Designing an antibody Fv against the UPF0125 protein RVIR1_01790

The binder covers a patch of RVIR1_01790, a UPF0125 protein from Pseudomonadota, made up of the start of the chain, a strand and the loop that follows it, one face of a helix, and a more distant loop. This surface offers hydrophobic side chains, exposed backbone and an acidic residue.

The target sequence is: MFIQIEVAFASDKNQLIIPLSVSAACCIEEAIQHSGILSHFPEIDLTKNKVGIFGKLRPLNTLVQAGDRVEIYRALSIDPKKTRINRAKKQKALL

The starting antibody Fv is: VH: EVQLVQSGAEVKKPGASVKVSCKASGYTFTKHPIHWVRQAPGQGLEWIGGIIPIKSRAFYRRKFQGRVTMTADTSTSTVYMELSSLRSEDTAVYYCAREGFPYGFYFDYWGQGTLVTVSS VL: DVQVTQSPSSLSASVGDRVTITCRSSQSVSDKYGKNFLSWYLHKPGKAPQLLIYEASNRASGVPDRFSGSGSGTDFTLTISSLQPEDFATYYCQQETPESSTFGQGTKVEIK

A model of the two together, with the target as the first chain:
């Protein structure tokens, strides 16, 4: 049994949405690793980039469901200690 | 080493039920759905259904819907398949099979099989 | 419901022969990016089935390189390049969808 999902990232210049079929037991981190998106965007670092499903932040171990779009949000371009109130939310809502 | 060890052979009368167990070892039980496949004498392989232990969710081939129940016990790493209202055509060897991960498109390890004989 | 048909139903061959088994699905088993949800298994009497090929063309761990798979869409082929005595078995293709799994009817390979 497999489920069909998407993994998405948008950089400043490029956007990529990768459809893939994964085990129904798969979590967000495993979906990202097996999508190949990290090879397309070497700047992604899952210790720094937040992730989510349909605009809502989720832990990396969240189980995916059929039809989900797993979203990788851009890391902040400035010092995180000085994060402006809405900048991170704006970047999280990119997709 | 991945192993799937099934319960022993069963002889049943028509109308009865049978419950076959499949104990998994050597891997993270919750990361691999378990499927059930049978082979009747002189016939090919027939998929029955499967269970996703981490989601506690079973799925069945339509032909078996209403007669089959699959459950998982994560504390013992064991999957059960119960088939009810048995008929002679249910005589078969029943296999449990582990689904691959993270791509669940194939069955990479199989149990030894359990013969279920349905006869008057 | 997807139907999967193998050809031939049986064959006889000598050690060293090239053997070809085909599998045809009633619906495409490829996704829109070319991944094929089709696998091949070997089944000997008294043994559990053994995975040979997954995703149409990838050999499973420990499977000799004389086994190869090819094809896409609805038409798939298992090839044994040089048949060995231990290759006497029934071979099954398997197609997977999000809703179900379906095996072909099997191809019995007999060694002359």
């Amino acid at each position: 049994m497999f489920i069909q999902i998407e993994v998405a990232f948008a950089s400043d210049k490029n956007q990529l949405i990768i459809p893939l079929s994964v085990s129904a037991a798969c979590c967000i981190e495993e979906a990202i690793q097996h999508s190949g998106i990290l090879s397309h965007f070497p700047e992604i670092d899952l210790t720094k980039n937040k992730v989510g499903i349909f605009g809502k932040l989720r832990p990396l171990n969240t189980l995916v469901q059929a039809g989900d779009r797993v979203e990788i949000y851009r890391a902040l371009s400035i010092d995180p200690k000085k994060t402006r109130i809405n900048r991170a939310k704006k970047q999280k809502a990119l997709l | 080493e991945v192993q799937l060890v099934q319960s022993g052979a069963e002889v049943k009368k028509p109308g009865a039920s049978v419950k076959v167990s499949c104990k998994a070892s050597g891997y993270t039980f919750t990361k691999h759905p378990i499927h059930w496949v049978r082979q009747a004498p002189g016939q090919g392989l027939e998929w029955i259904g499967g269970i996703i232990p981490i989601k506690s969710r079973a799925f069945y081939r339509r032909k078996f819907q209403g007669r089959v129940t699959m459950t998982a016990d994560t504390s013992t790493s064991t999957v059960y398949m119960e088939l009810s209202s048995l008929r002679s055509e249910d005589t078969a060897v029943y296999y449990c099979a582990r689904e691959g991960f993270p791509y669940g498109f194939y069955f990479d390890y199989w149990g030894q099989g359990t013969l279920v004989t349905v006869s008057s | 419901d997807v139907q999967v048909t193998q050809s031939p139903s049986s064959l006889s061959a000598s050690v060293g022969d090239r053997v070809t088994i085909t599998c045809r699905s009633s619906q495409s088993v490829s996704d829109k990016y070319g991944k094929n949800f089709l696998s091949w298994y070997l089944h000997k009497p008294g043994k559990a089935p053994q995975l040979l090929i997954y995703e149409a063309s990838n050999r499973a761990s420990g499977v000799p390189d004389r086994f190869s798979g090819s094809g896409s869409g609805t038409d798939f082929t298992l090839t044994i390049s040089s048949l060995q005595p231990e290759d006497f078995a029934t071979y099954y293709c398997q197609q997977e969808t999000p809703e179900s799994s379906t095996f072909g009817q099997g191809t019995k390979v007999e060694i002359k």

Residues are numbered sequentially along each chain shown, not by an antibody numbering scheme. Every structure and every effect on binding here is computed, not measured. Each design is made from the best so far, the incumbent, and compared with it.

1. Heavy-chain F101R/light-chain Y33W is predicted to bind more weakly than the starting Fv, which remains the incumbent. Heavy-chain F101 lies across target S23, A25, C26 and E30. Arginine forms a salt bridge with E30 and a hydrogen bond to the A25 backbone, but gives up S23 and C26. The light-chain tryptophan rests on target P19, as the tyrosine does. The new polar contacts may not repay the loss of broad aromatic packing, though either edit could be responsible.

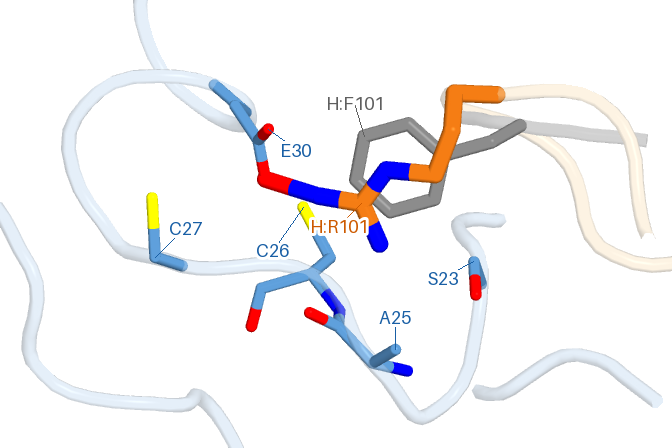
Heavy-chain F101R is shown with the old side chain in gray, the new one in orange, and target S23, A25, C26, C27 and E30 in blue. Here and below, any dashes link polar atoms that lie close in one sampled model; some don't hold up in repeat predictions, and the text doesn't count them.

2. Heavy-chain P33V/I52V scores above the incumbent and replaces it. Heavy-chain position 33 only grazes the target before and after, while V52 keeps the isoleucine's contacts with target A24 and A25. Nearby, heavy-chain I54 leaves target A25, and heavy-chain K55 loses its hydrogen bonds to the target backbone. These contacts do not explain the gain.

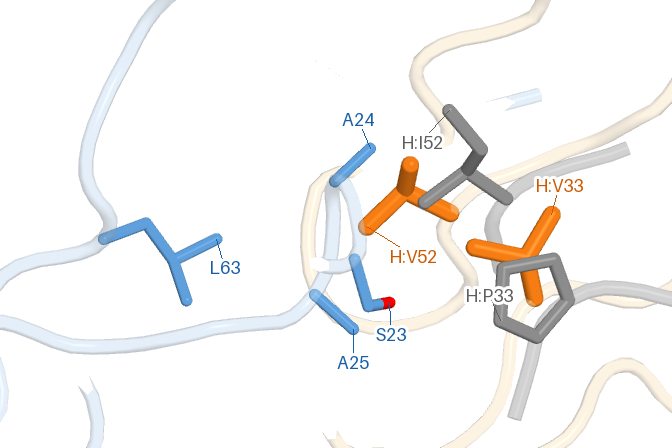
Heavy-chain P33V/I52V is shown beside target S23, A24, A25 and L63.

3. With heavy-chain F105V/light-chain E99V, the modelled interaction gets weaker, and the edits are dropped. The ring of heavy-chain F105 spans target F2 and S21, whereas valine reaches only F2. Light-chain position 99 hardly meets target M1 in either form. The shorter reach of heavy-chain V105 is a plausible cause, but removing the light-chain charge could also matter.

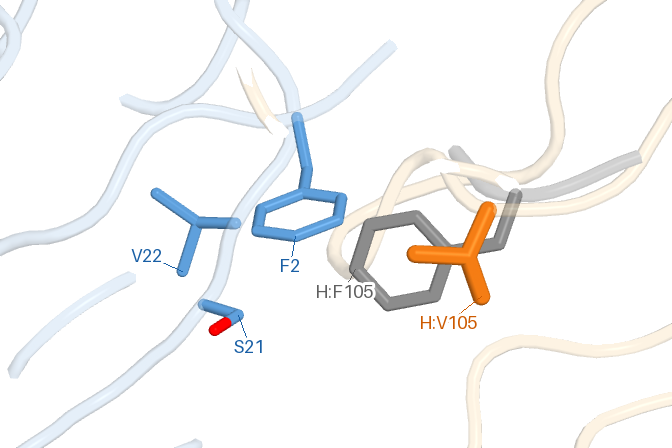
Heavy-chain F105V is shown with target F2, S21 and V22.

4. Heavy-chain G100S is predicted to bind more tightly and is carried forward. Neither glycine nor serine makes a lasting contact with the target. Elsewhere, heavy-chain I54 returns to target A25 and heavy-chain K55 regains its hydrogen bonds to the backbone of target A24 and V64, while heavy-chain E99 loses its hydrogen bond to target S23. Serine allows fewer backbone conformations than glycine, so it may help indirectly by steadying the CDR-H3 loop.

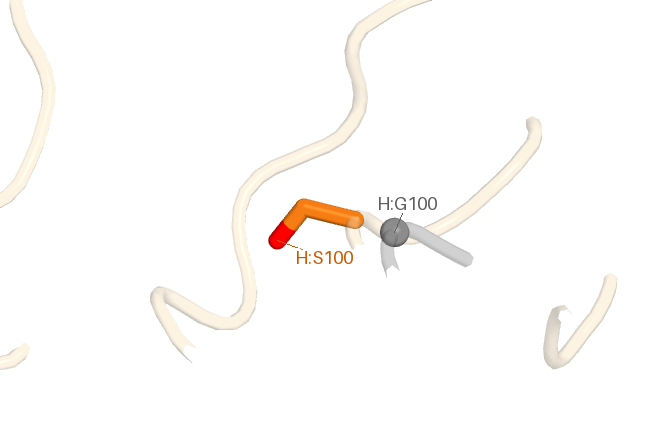
Heavy-chain G100S is shown with no target residue near enough to draw.

5. For heavy-chain F59I/light-chain E96M, predicted binding is stronger, and this design becomes the incumbent. Isoleucine retains the phenylalanine's contact with target M1, and heavy-chain V52 and E99 now also close around that methionine. Light-chain M96 stays against target F2 but lacks the glutamate's hydrogen bond to the M1 backbone. Some packing on target S21 and V22 is lost. A snugger fit around M1 may account for the gain, although this design alone cannot separate the edits.

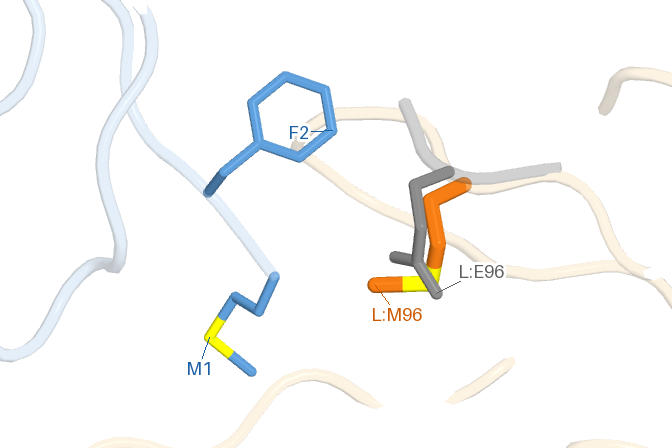
Light-chain E96M is shown next to target M1 and F2.

6. The reversion light-chain M96E leaves predicted binding about the same, so the incumbent keeps its methionine. Glutamate restores the hydrogen bond to the backbone of target M1 and still lies against target F2. Packing on target S21 and V22 returns, while heavy-chain V52 loses touch with M1. Since either residue serves at light-chain position 96, heavy-chain F59I probably supplies the gain in design 5, and the contact between V52 and M1 seems dispensable.

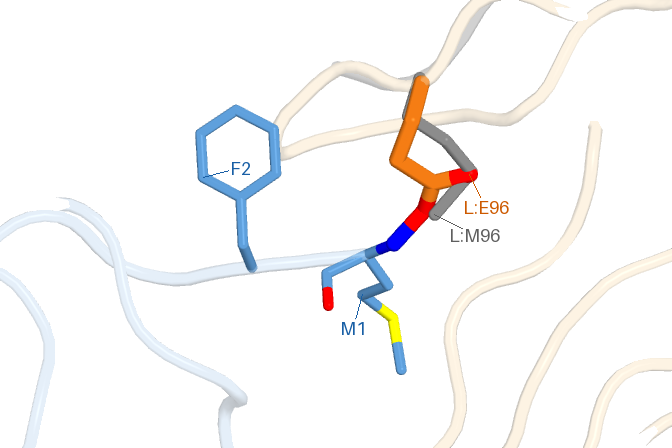
Light-chain M96E is shown next to target M1 and F2.

7. Heavy-chain V52S/light-chain M96E scores far below the incumbent and is set aside. Heavy-chain V52 nestles among target M1, A24 and A25, but serine merely brushes M1. The light-chain glutamate remains against target F2. Because M96E alone makes little difference in design 6, the large loss points to V52S. A small polar side chain appears unable to fill this nonpolar space as valine or isoleucine does.

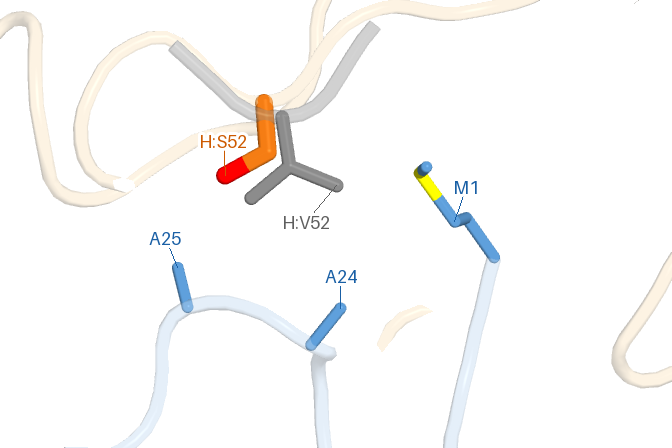
Heavy-chain V52S is shown among target M1, A24 and A25.

8. With heavy-chain G104H/light-chain F37W, the modelled interaction is essentially unchanged, and the incumbent stands. The glycine only skims the target, and histidine finds no stable partner. Tryptophan takes over the phenylalanine's contact with target F2. Heavy-chain Y103 trades target H34 for S21, and heavy-chain F105 gains target V22 and S23. These positions may tolerate larger residues, or the gains and losses may cancel.

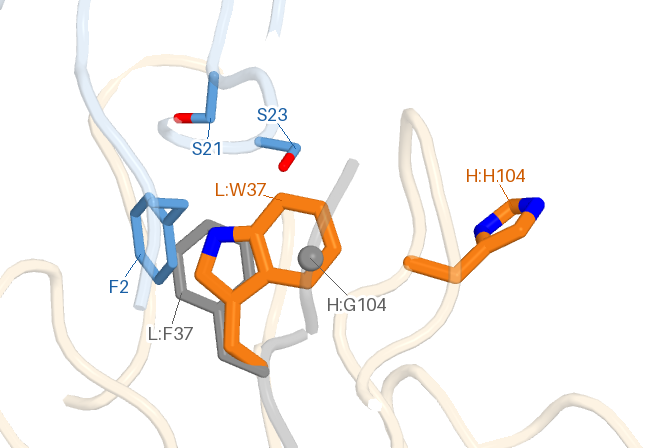
Heavy-chain G104H/light-chain F37W is shown with target F2, S21 and S23.

9. Heavy-chain K31D/P102Q is predicted to bind much more weakly and is not kept. Heavy-chain K31 forms a salt bridge with target E30 and a hydrogen bond to the backbone of target A25. Aspartate instead puts a negative charge beside E30. Glutamine preserves the proline's backbone hydrogen bond with target S23 but loses target H34, and neighbouring heavy-chain F101 comes away from target S23, A25 and C26. Charge repulsion and disturbed loop packing probably contribute, in unknown shares.

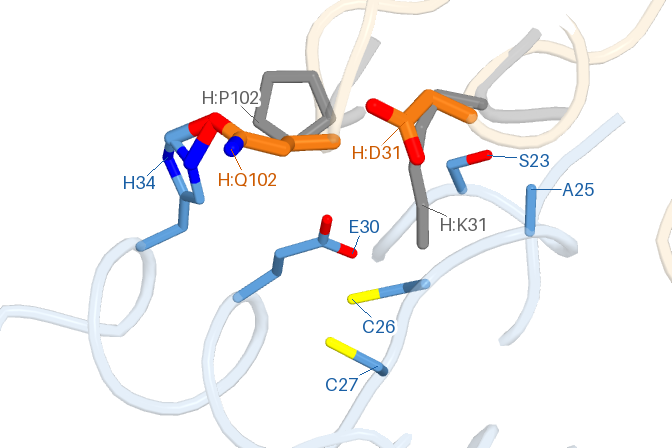
Heavy-chain K31D/P102Q is shown with target S23, A25, C26, C27, E30 and H34.

10. Predicted binding is weaker for heavy-chain V33Q/K55Q, so the incumbent stays. Heavy-chain V33 touches target M1 in the incumbent, and Q33 keeps that contact while adding hydrogen bonds to the M1 backbone and target S23. Heavy-chain Q55 holds on to target L63 and the A24 backbone but lacks the lysine's bond to the V64 backbone. That loss, or the cost of burying a polar group beside M1, may outweigh the new hydrogen bonds.

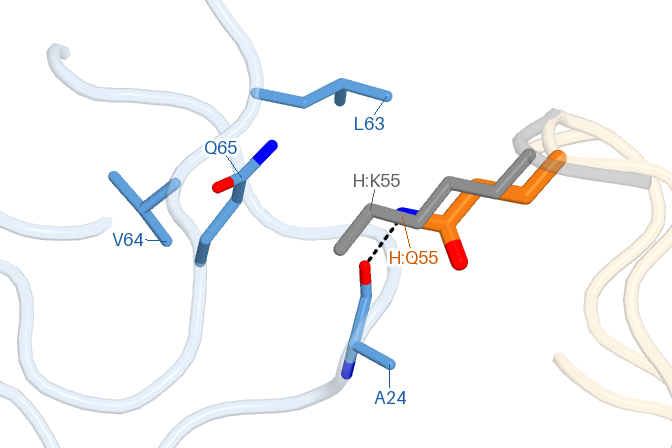
Heavy-chain K55Q is shown beside target A24, L63, V64 and Q65.

11. Heavy-chain E99L/F105H makes the modelled interaction much weaker and is discarded. Heavy-chain E99 lies against target M1 and hydrogen-bonds to its backbone, while leucine, with no polar side-chain atoms, scarcely reaches it. Histidine keeps the phenylalanine's contact with target F2 but loses S21, as valine does in design 3. The larger drop here suggests that the glutamate matters, though its effect is not isolated.

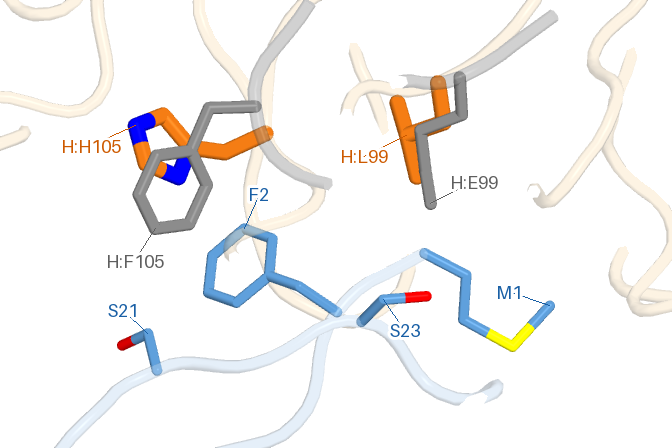
Heavy-chain E99L/F105H is shown with target M1, F2, S21 and S23.

12. Heavy-chain H35Y/K55L scores below the incumbent, which is retained. Tyrosine keeps the histidine's contact with target M1 and adds a hydrogen bond to its backbone, but heavy-chain E99 stops packing there. Leucine still meets target L63, yet cannot donate the lysine's hydrogen bonds to the backbone of target A24 and V64. Crowding around M1, the missing amino group, or both could explain the result.

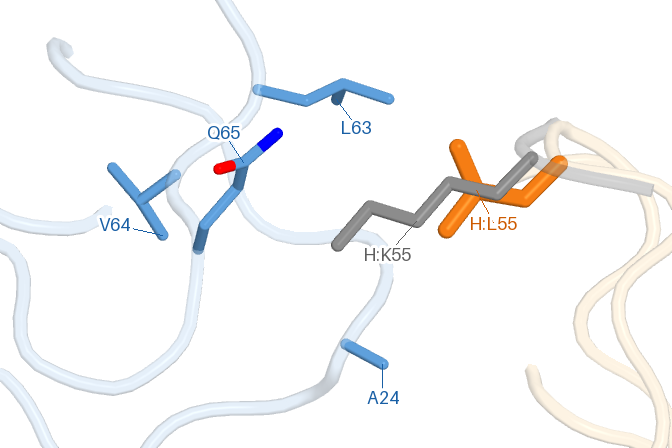
Heavy-chain K55L is shown beside target A24, L63, V64 and Q65.

13. For heavy-chain K31N/I59F, predicted binding is far weaker, and neither edit is kept. The shorter, neutral asparagine loses the lysine's salt bridge to target E30 and its hydrogen bond to target A25. Phenylalanine still contacts target M1, but heavy-chain V33 and V52 no longer do. This design removes a charge pair and also reverses the likely gain of design 5, so the loss is probably shared.

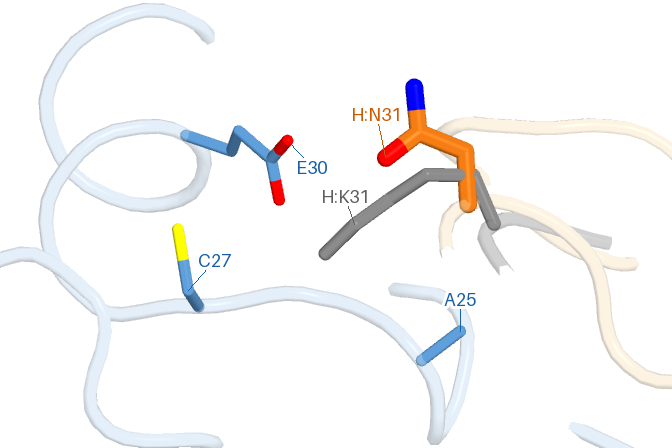
Heavy-chain K31N is shown near target A25, C27 and E30.

14. Heavy-chain G50I is predicted to bind more weakly, so glycine stays. Isoleucine presses against target M1, which glycine hardly touches, and light-chain M96 also reaches it. However, heavy-chain V33 and V52 lose M1, and V52 loses target A25 as well. The added bulk seems to disrupt an existing fit, suggesting that glycine is useful for the room it leaves.

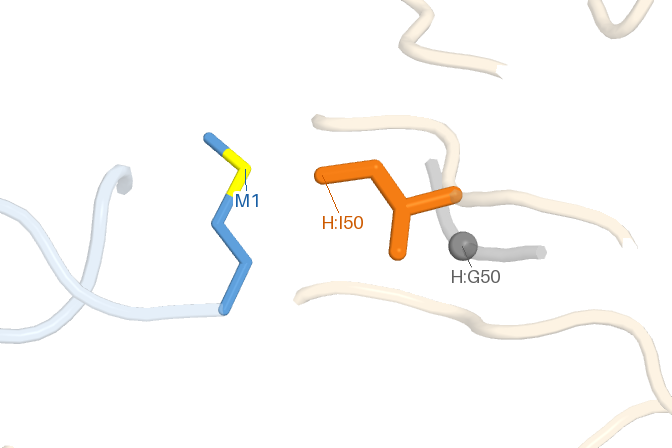
Heavy-chain G50I is shown with target M1.

15. With heavy-chain K55F, the modelled interaction gets much weaker, and the incumbent is unchanged. The ring keeps contact with target L63 but cannot hydrogen-bond to the backbone of target A24 and V64. Heavy-chain V52 and I54 also lose target A25. Design 2 improves despite losing the same hydrogen bonds, so the ring's bulk or the missing charge probably contributes to this large drop.

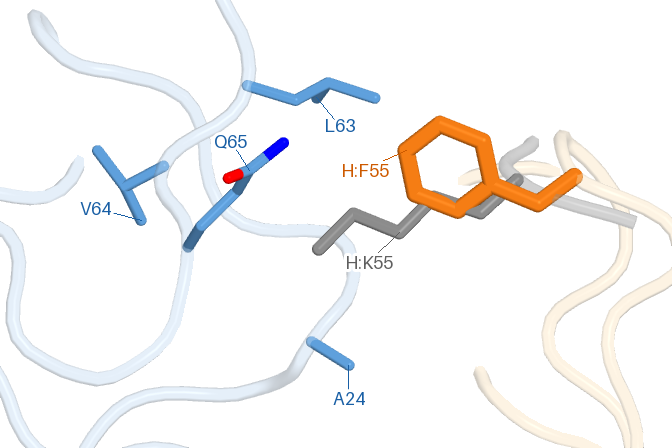
Heavy-chain K55F is shown beside target A24, L63, V64 and Q65.

The best design overall is design 5, which carries heavy-chain P33V/I52V/F59I/G100S and light-chain E96M. It is predicted to bind far more tightly than the starting Fv, and its interface is modelled with confidence.

Its sequence is: VH: EVQLVQSGAEVKKPGASVKVSCKASGYTFTKHVIHWVRQAPGQGLEWIGGIVPIKSRAIYRRKFQGRVTMTADTSTSTVYMELSSLRSEDTAVYYCARESFPYGFYFDYWGQGTLVTVSS VL: DVQVTQSPSSLSASVGDRVTITCRSSQSVSDKYGKNFLSWYLHKPGKAPQLLIYEASNRASGVPDRFSGSGSGTDFTLTISSLQPEDFATYYCQQMTPESSTFGQGTKVEIK

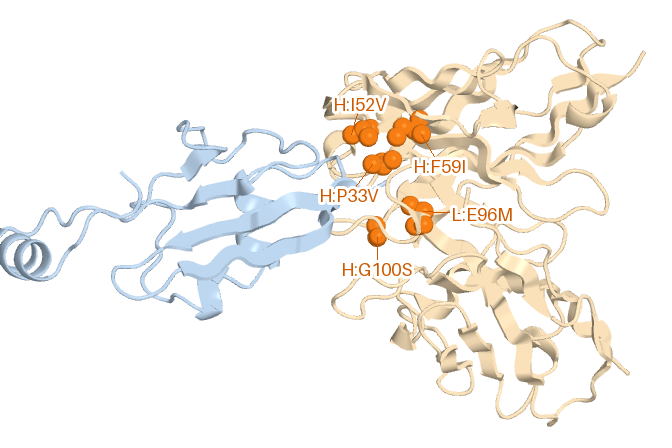
The whole final complex is shown with the target in pale blue, the binder in pale orange, and side chains that differ from the start as orange spheres.

The predictions favor a close but uncrowded pocket for target M1, lined by heavy-chain V33, H35, V52 and I59, with G50 leaving room and E99 bonding to the target backbone. Heavy-chain position 52 appears to need a nonpolar side chain, which also covers target A24 and A25. Target F2 is surrounded by heavy-chain F105 and light-chain F37, M96 and P98, with glutamate serving about as well as methionine at position 96.

Beyond these residues, the predictions favor lysine at heavy-chain position 31, opposite target E30, and at position 55, beside the backbone of target A24 and V64. In the heavy-chain CDR-H3 loop they favor S100 as indirect support, the broad rings of F101 and F105, and P102 next to Y103 against target H34. The evidence for heavy-chain K31, V33, H35, E99, F101, P102 and F105 comes from paired edits and is less certain. The changes to avoid, as modelled, are removing or reversing the lysines' charges, giving up those CDR-H3 rings or heavy-chain E99, placing serine at heavy-chain position 52, and adding bulk around target M1.